# Designing a minibinder for a GntR-family regulator

How does a small protein hold a surface where acidic and basic side chains crowd around hydrophobic ones? Charges need complementary neighbours, and nonpolar groups need cover from water. This site poses both demands on a GntR-family transcriptional regulator from Rhodobacterales.

Target sequence: MTVSNTQTAAEPVRKVRLSRKPLHERVADDLRDRIITGQLEPAEKINVGALAEDIGVSLTPLREALKLLAAEGLVDLTPNRGASVSEVTVDQTRNLFEVIAGIEGLAAELATRRMSNQDLAELTDLHAEMQRHASDTSREKYFAINRKIHDKIVAFAQNPILTMQRNLLAQQAERVRFIALKRDARRDEAMQEHEDLMAAFAARDPDLARRTWRKHLIASGEQTIALLAQTQTG

Starting binder, 72 residues: MSEKEKLVEYLIERLEEMIEDPDFSDSQKRAFKFVLNQLKKGKVSDDLLEEGKEMVDFVKSGDKDFELPYDW

In silico complex, binder last:
């Protein structure tokens, strides 16, 4: 008779090995944060030995973490040449936003078909809240609500594979926005694009929703590219 | 000391405190760390100072819903 009696009783039932992220995933989370926040800069060579010592892990979990980050496009691994933080280039950023725009456009299309009237009311309320903050000097509430709207559209598409792929690319997009020091240079235009999307949702027109939202993401990407080009020439 | 230099010192102190506050999410702390790291490297642009002021003022208001990375 096994002593490991995992159950859903009053206390949480967990397997010890499943109660925490694997060590290499926790190391990857730490390194991802350093890359996105600029503690590890674009193109910086990664001294794997020094980094393992700094984090307090052996080389094995660190190398596994670096493989995860390479799969996310944040680290370049070159055999016999080691690891470096990936560059952020205009071309890579353009390619990134083309894919993100396709994915979020598809999310808007599927959400139009699949969201309930209650889901649409929720998006309508978020949109109205965002409008109330569109002219604020402080940008924080506007951006917080904007993120919620994008995330809800993806969730209402009800496609876990789409959600997974979008979230993977979102990490690269976040890094680019930080490096570009992106501001609200397009707030009025973006607000109009959100209004156009809400009209497509209200009309239950999936093709219009897809085209509208794809154009919104492409326009955001072009702004990011322009700002990135300015920071990389200085 | 110039007003700009005084502001930079003030923002660094506040951001260091905010990064240690357990009530903020990892995403929020990442935004604070970004601005802090740039200020410490001497990259003091008007946009960066405005961003740092907005973060600190927002936190002072007691609102913990701050999200920076999407500028749509």
């Amino acid at each position: 008779m096994t002593v490991s009696n995992t159950q859903t009783a009053a206390e949480p039932v967990r397997k010890v090995r499943l109660s925490r992220k694997p060590l290499h995933e926790r190391v990857a989370d730490d390194l991802r944060d350093r890359i996105i926040t600029g503690q590890l800069e674009p193109a910086e060579k990664i001294n794997v030995g020094a980094l393992a010592e700094d984090i307090g892990v052996s080389l094995t979990p660190l190398r596994e973490a670096l493989k995860l980050l390479a799969a996310e496009g944040l680290v370049d691994l070159t055999p016999n040449r080691g690891a470096s933080v990936s560059e952020v280039t205009v071309d890579q950023t353009r390619n990134l936003f083309e894919v993100i725009a396709g994915i979020e456009g598809l999310a808007a299309e599927l959400a139009t078909r699949r969201m309930s009237n209650q889901d649409l009311a929720e998006l309508t309320d978020l949109h109205a809240e965002m409008q109330r903050h569109a002219s604020d000097t402080s940008r924080e509430k506007y951006f917080a609500i904007n993120r919620k709207i994008h995330d809800k559209i993806v969730a209402f598409a009800q496609n876990p594979i789409l959600t997974m792929q979008r979230n993977l690319l979102a990490q690269q997009a976040e890094r680019v926005r930080f490096i570009a020091l992106k501001r609200d240079a397009r707030r009025d235009e973006a607000m109009q694009e959100h209004e156009d999307l809400m009209a497509a949702f209200a009309a239950r027109d999936p093709d219009l929703a897809r085209r509208t939202w794809r154009k919104h993401l492409i326009a955001s990407g072009e702004q990011t590219i322009a700002l990135l080009a300015q920071t990389q020439t200085g | 000391m110039s007003e700009k230099e005084k502001l930079v010192e003030y923002l660094i102190e506040r951001l260091e405190e905010m990064i240690e506050d357990p009530d903020f999410s990892d995403s929020q702390k990442r935004a604070f760390k970004f601005v802090l790291n740039q200020l410490k490297k001497g990259k003091v642009s008007d946009d960066l100072l405005e961003e740092g002021k907005e973060m600190v003022d927002f936190v002072k208001s007691g609102d913990k819903d701050f999200e920076l990375p999407y500028d749509w």

All structures and binding changes here are a model's predictions, not experimental observations. Each trial mutates the incumbent, the best design so far, and is compared with it. Mutated positions always belong to the binder.

## Trial 1

The mutations are R to Y at position 30, K to R at position 41 and L to F at position 48. In helix 2, R30 forms salt bridges with target D33 and E174, and K41 with target E41. L48, in helix 3, grazes target L181. Is recognition predicted to improve?

No, it worsens greatly, and no reliable pose emerges. Losing the charge at 30 may matter, but the mutations cannot be separated.

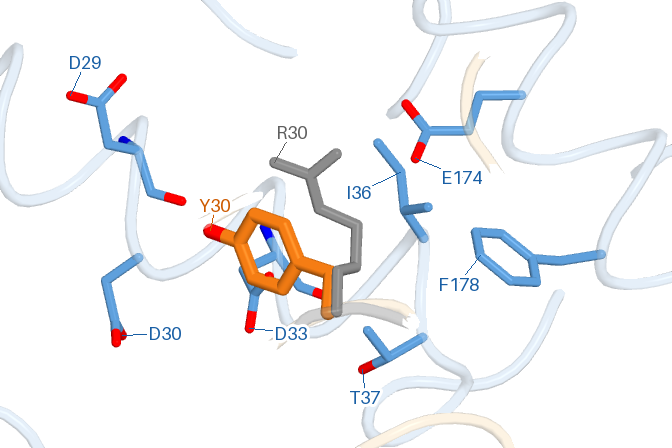
R to Y at position 30, overlaid on the earlier pose near target D33, E174 and F178, with the old side chain gray, the new one orange and target residues blue. Each close-up shows one of several predicted models, with close polar atoms joined by dashes; the text counts only contacts that most of the models share.

## Trial 2

Here we change F to I at position 34, L to P at position 48 and F to Q at position 66. F34, in helix 2, rests on target T37, F178 and L181; L48 brushes L181; the loop residue F66 lies against target E140. Should we expect a gain in binding?

No, the predicted loss is large, and the placement becomes uncertain. Proline disrupts helices, making it a plausible suspect.

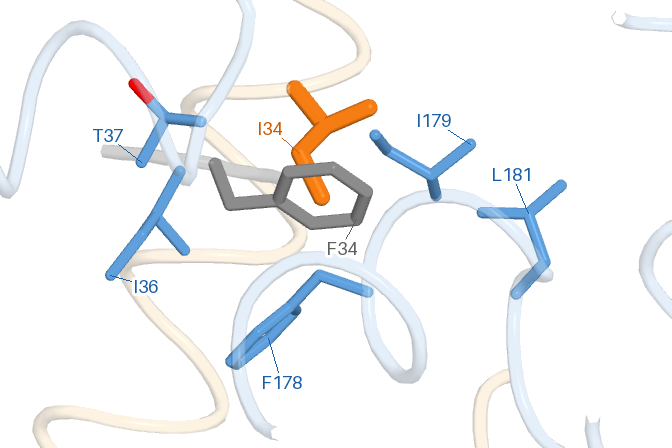
F to I at position 34, beside target T37, F178 and L181.

## Trial 3

This variant has F to H at position 34 and Y to R at position 70. F34 covers the patch around target F178, while Y70, in the tail, lies against target R147 and R177. Does the modelled grip tighten?

Seemingly not; it loosens sharply, leaving no dependable pose. Histidine may be too polar for the patch, and arginine may be repelled by the target's arginines.

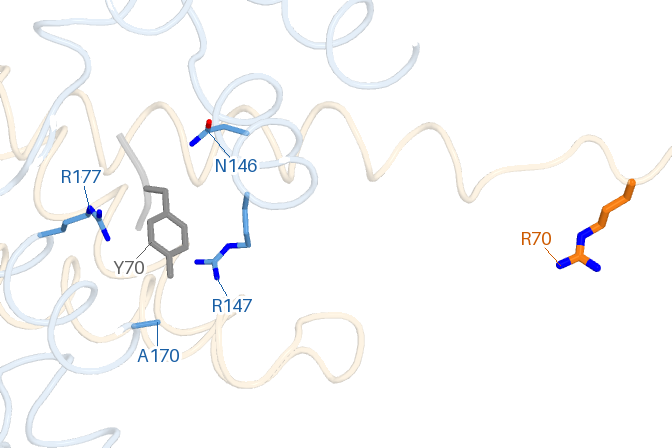
Y to R at position 70, overlaid on the earlier pose near target R147 and R177.

## Trial 4

The only mutation is R to S at position 30. Besides its salt bridges, R30 leans on target I36, T37 and F178. What does this do to predicted affinity?

It lowers it greatly, and the model cannot place the binder confidently. This mutation alone is enough, probably because serine supplies neither arginine's charge nor its long packing surface.

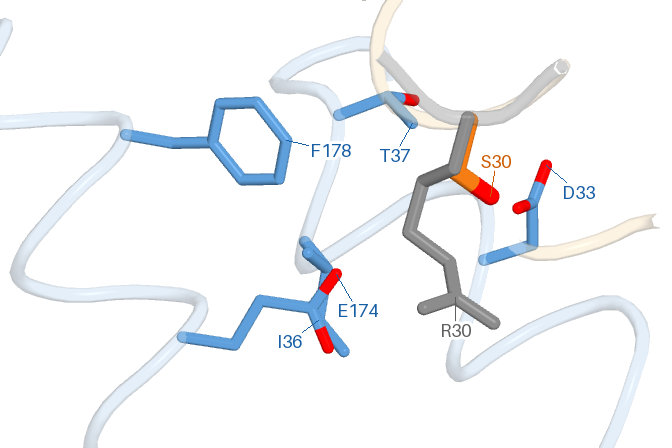
R to S at position 30, overlaid on the earlier pose near target D33, E174 and F178.

## Trial 5

Next come R to G at position 30 and E to M at position 67. R30 bridges to target D33 and E174; E67, in the tail, pairs with target R147 and touches A144. Where does predicted binding rank against the incumbent?

Far below it, with no trustworthy pose. Both charges are gone, although the serine result suggests that losing R30 could suffice.

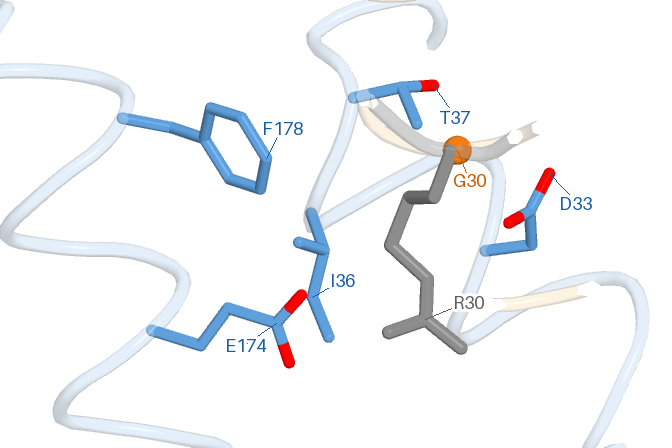
R to G at position 30, overlaid on the earlier pose near target D33, I36 and E174.

## Trial 6

Helix 3 receives E to Y at position 51 and F to Y at position 58. E51 pairs with target R183, and F58 sits against target E140. Does computed recognition improve?

No, it deteriorates badly, and the pose is unresolved. Added bulk might crowd the interface, but there are no reliable contacts to explain the result.

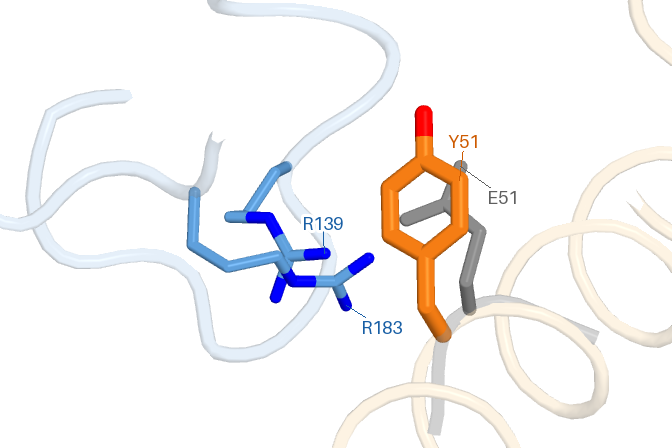
E to Y at position 51, overlaid on the earlier pose near target R139 and R183.

## Trial 7

We combine F to I at position 34 with E to R at positions 50 and 51. F34 touches target T37, F178 and L181, while E50 and E51 pair with target R139 and R183 respectively. Is this a predicted gain-of-binding variant?

No, it is about neutral, so the incumbent stays. I34 keeps T37 and F178. Both arginines sit near the like charge of R139, but R51 finds target E140 and L181, perhaps compensating. Isoleucine at 34 is therefore unlikely to explain trial 2 by itself.

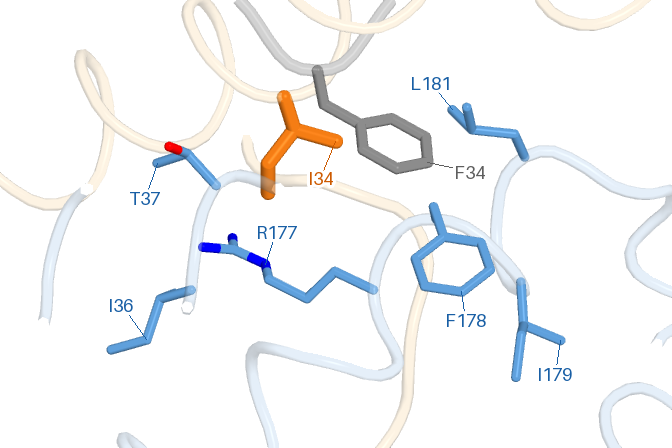
F to I at position 34, with target T37, F178, I179 and L181.

## Trial 8

The mutation is D to Y at position 71, in the tail. D71 has a backbone hydrogen bond to target K182. Does the variant hold on more tightly in the model?

Seemingly yes, by a large margin, and it becomes the incumbent. Y71 lies against target R177 and makes a backbone hydrogen bond to target S220. A broad ring probably offers packing that aspartate cannot. Other contacts shift too: binder D47 now pairs with K182, while R30 loses target D33.

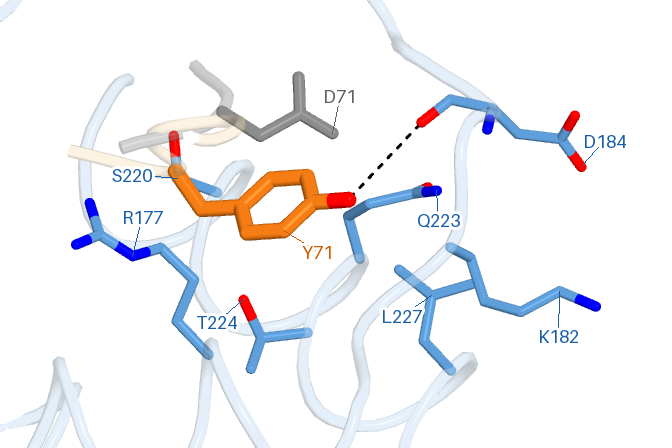
D to Y at position 71, near target R177, K182 and S220.

## Trial 9

Now take E to H at position 54, F to H at position 58 and L to F at position 68. E54 pairs with target R183 but sits near the like charge of target E140. F58 rests on E140, and the tail's L68 skims target F143 and F178. What happens to predicted affinity?

It rises, and all three mutations are carried forward. H54 hydrogen-bonds to E140 and still touches R183, while H58 and F68 lie against E140. Replacing repulsion with a hydrogen bond is a likely contribution, though no mutation is isolated.

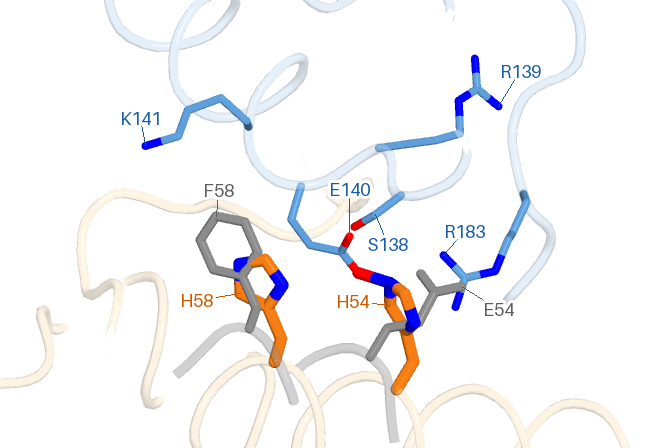
E to H at position 54 and F to H at position 58, near target R139, E140 and R183.

## Trial 10

The loop after helix 3 takes D to N at position 63 and F to Y at position 66. D63 pairs with target K141, and F66 contacts target E140. How does the model rank this variant's binding?

Above the incumbent, which it replaces. N63 has no lasting target contact, while Y66 hydrogen-bonds to target R139. That bond may help offset the lost salt bridge, but the credit belongs to the pair.

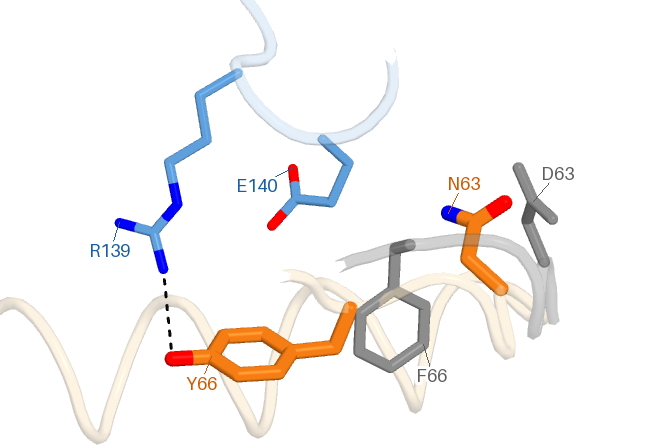
F to Y at position 66 and D to N at position 63, with the old binder overlaid on the new pose near target R139 and E140.

## Trial 11

We try D to Y at position 47, in helix 3, where D47 rests against target K182. Is better recognition predicted?

No, it is essentially unaffected, and the incumbent stays. Y47 also rests on K182, while binder L48 loses target L181 and E51 loses target R183. An added ring apparently brings no net benefit here.

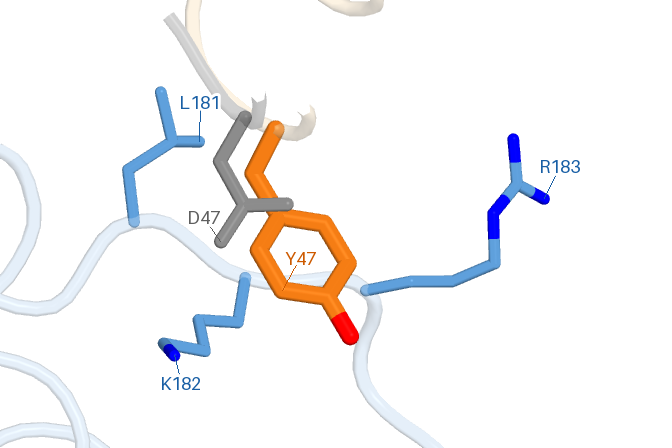
D to Y at position 47, near target L181, K182 and R183.

## Trial 12

The mutations are A to G at position 31 and E to N at position 67. A31, in helix 2, touches target F178. E67 pairs with target R147 and lies along E140, F143 and A144. Does the variant gain binding in the prediction?

No, it loses binding. G31 hardly reaches F178, and N67 offers R147 a hydrogen bond in place of a salt bridge. Either change, or glycine's weakening of the helix, could be responsible.

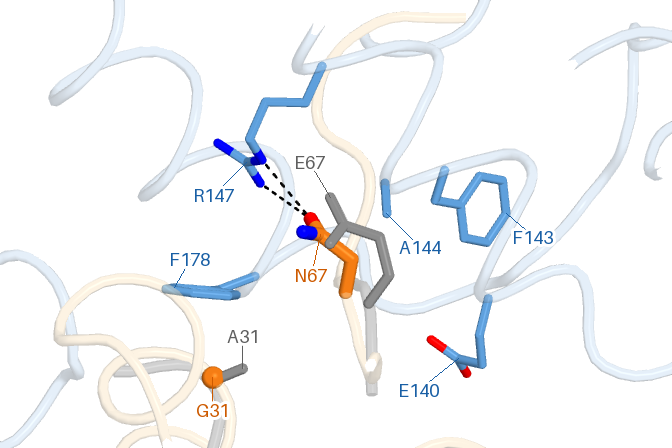
E to N at position 67 and A to G at position 31, near target F143, R147 and F178.

## Trial 13

Consider F to L at position 34 and Y to V at position 70. F34 now spans target T37, F178 and I179, and Y70 hydrogen-bonds to target E174. Is the computed hold any tighter?

Seemingly not; it loosens. L34 retains only F178, and V70 touches target R177 with a backbone hydrogen bond to N146. Binder R30 also loses packing on E174 and F178. Thinner coverage of this patch may be the cost.

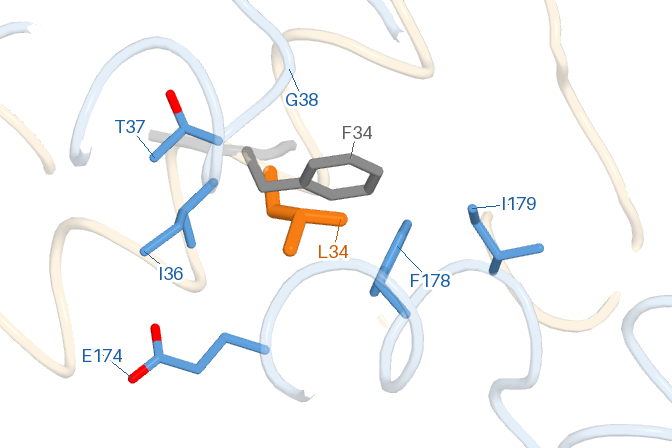
F to L at position 34, beside target T37, F178 and I179.

## Trial 14

This trial joins D to I at position 47, D to Y at position 65 and F to M at position 68. D47 touches target K182 and the loop's D65 touches target E140. F68 has settled against target R177, F178 and L181. Which way does predicted affinity move?

Sharply down. I47 adds L181 and Y65 moves to target A144, but M68 keeps only F178, and binder E67 loses target R139 and E140. The tail may be less well seated, though the blame cannot be divided.

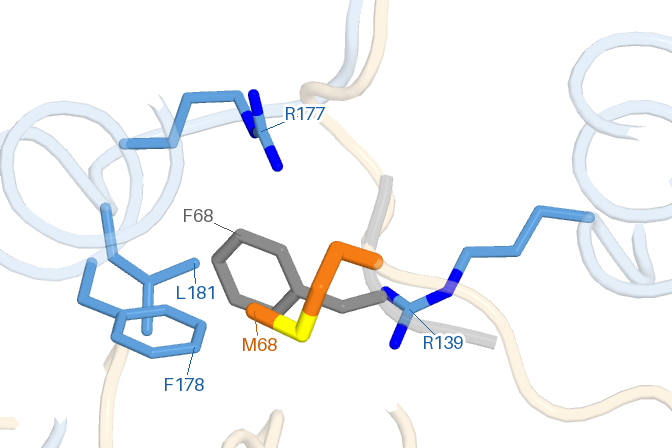
F to M at position 68, near target R177, F178 and L181.

## Trial 15

We change M to I at position 18, H to F at position 58 and Y to S at position 70. M18, in helix 1, has no regular target contact; H58 touches target E140; Y70 bonds to target E174. Where does predicted binding stand?

Roughly level with the incumbent, which stays. I18 remains outside the interface, F58 keeps E140, and S70 touches target F143. Unless the effects cancel, neither H58 nor Y70 is essential.

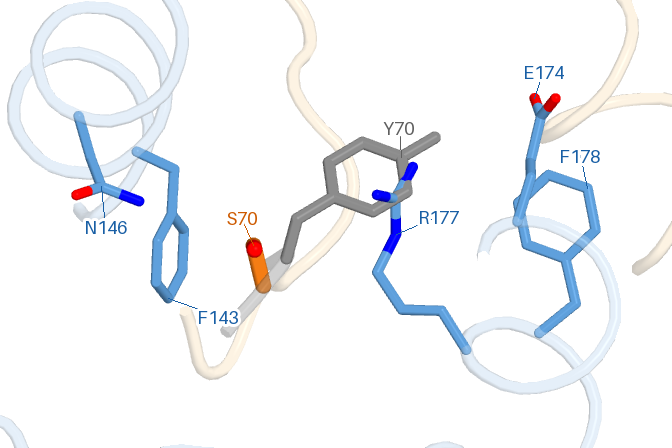
Y to S at position 70, near target F143, E174 and R177.

## Trial 16

The mutation is W to F at position 72, the binder's C terminus. W72 nestles among target F97, A170, A173, R177 and L217. Does modelled recognition improve?

No, it barely changes, and W72 is kept. F72 retains R177 but shifts to target F143, R186, Q223 and L227, with backbone hydrogen bonds to R186 and S220. The terminus seems to have an alternative resting place.

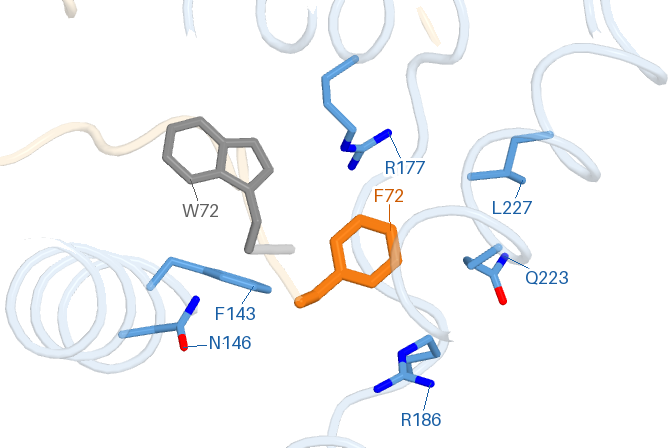
W to F at position 72, with the old binder overlaid on the new pose near target F143, R177 and R186.

## Trial 17

Here are R to N at position 30 and H to N at position 54. R30 pairs with target E174 and leans on T37 and F178, while H54 hydrogen-bonds to target E140. Is a gain in binding expected?

No, a large loss is predicted. N30 keeps T37 and F178 but loses E174, and N54 scarcely reaches E140. Binder K33 also loses target D33. Both may contribute, but the result echoes every earlier replacement of R30.

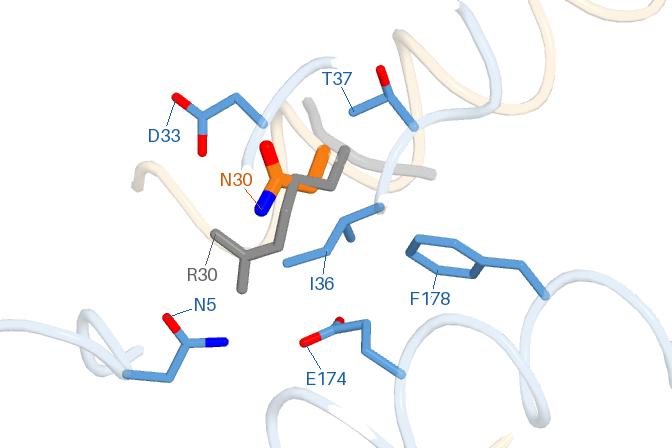
R to N at position 30, near target D33, T37, E174 and F178.

## What this target wants

The best design comes from trial 10 and carries H54, H58, N63, Y66, F68 and Y71. It has a confidently modelled interface and is predicted to bind far better than the start.

Final sequence: MSEKEKLVEYLIERLEEMIEDPDFSDSQKRAFKFVLNQLKKGKVSDDLLEEGKHMVDHVKSGNKDYEFPYYW

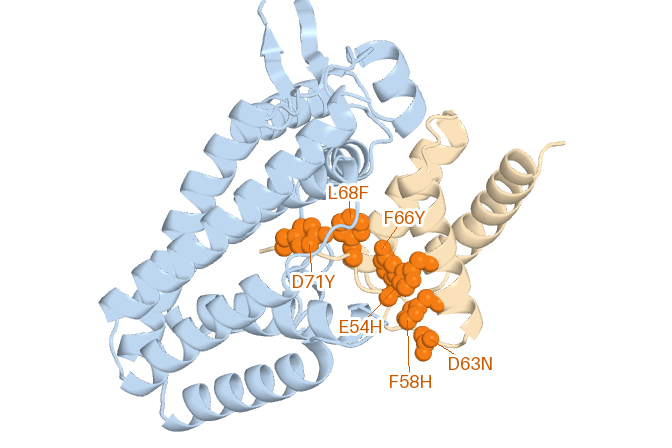
The whole final complex, with the target pale blue, the binder pale orange and side chains that differ from the start as orange spheres.

On helix 2, the predictions favor arginine at 30, reaching target E174, with A31 and a large hydrophobic residue at 34 covering target F178. On helix 3, they favor a hydrogen-bonding partner for target E140 at 54, such as histidine, although that evidence comes from combined mutations.

In the tail, the clearest predicted gain is tyrosine at 71, which ends up against target F143 and A185. The favored design also places Y66 at target R139, an acidic residue at 67 opposite R147, and an aromatic ring at 68 against R177, F178 and L181. Either tryptophan or phenylalanine serves at 72, and positions 47, 58 and 70 tolerate some substitutions.

Above all, the predictions argue against replacing R30. More tentatively, they discourage proline or glycine within the contacting helices, histidine at 34, arginine at 70, and giving up the charge at 67 or the ring at 68.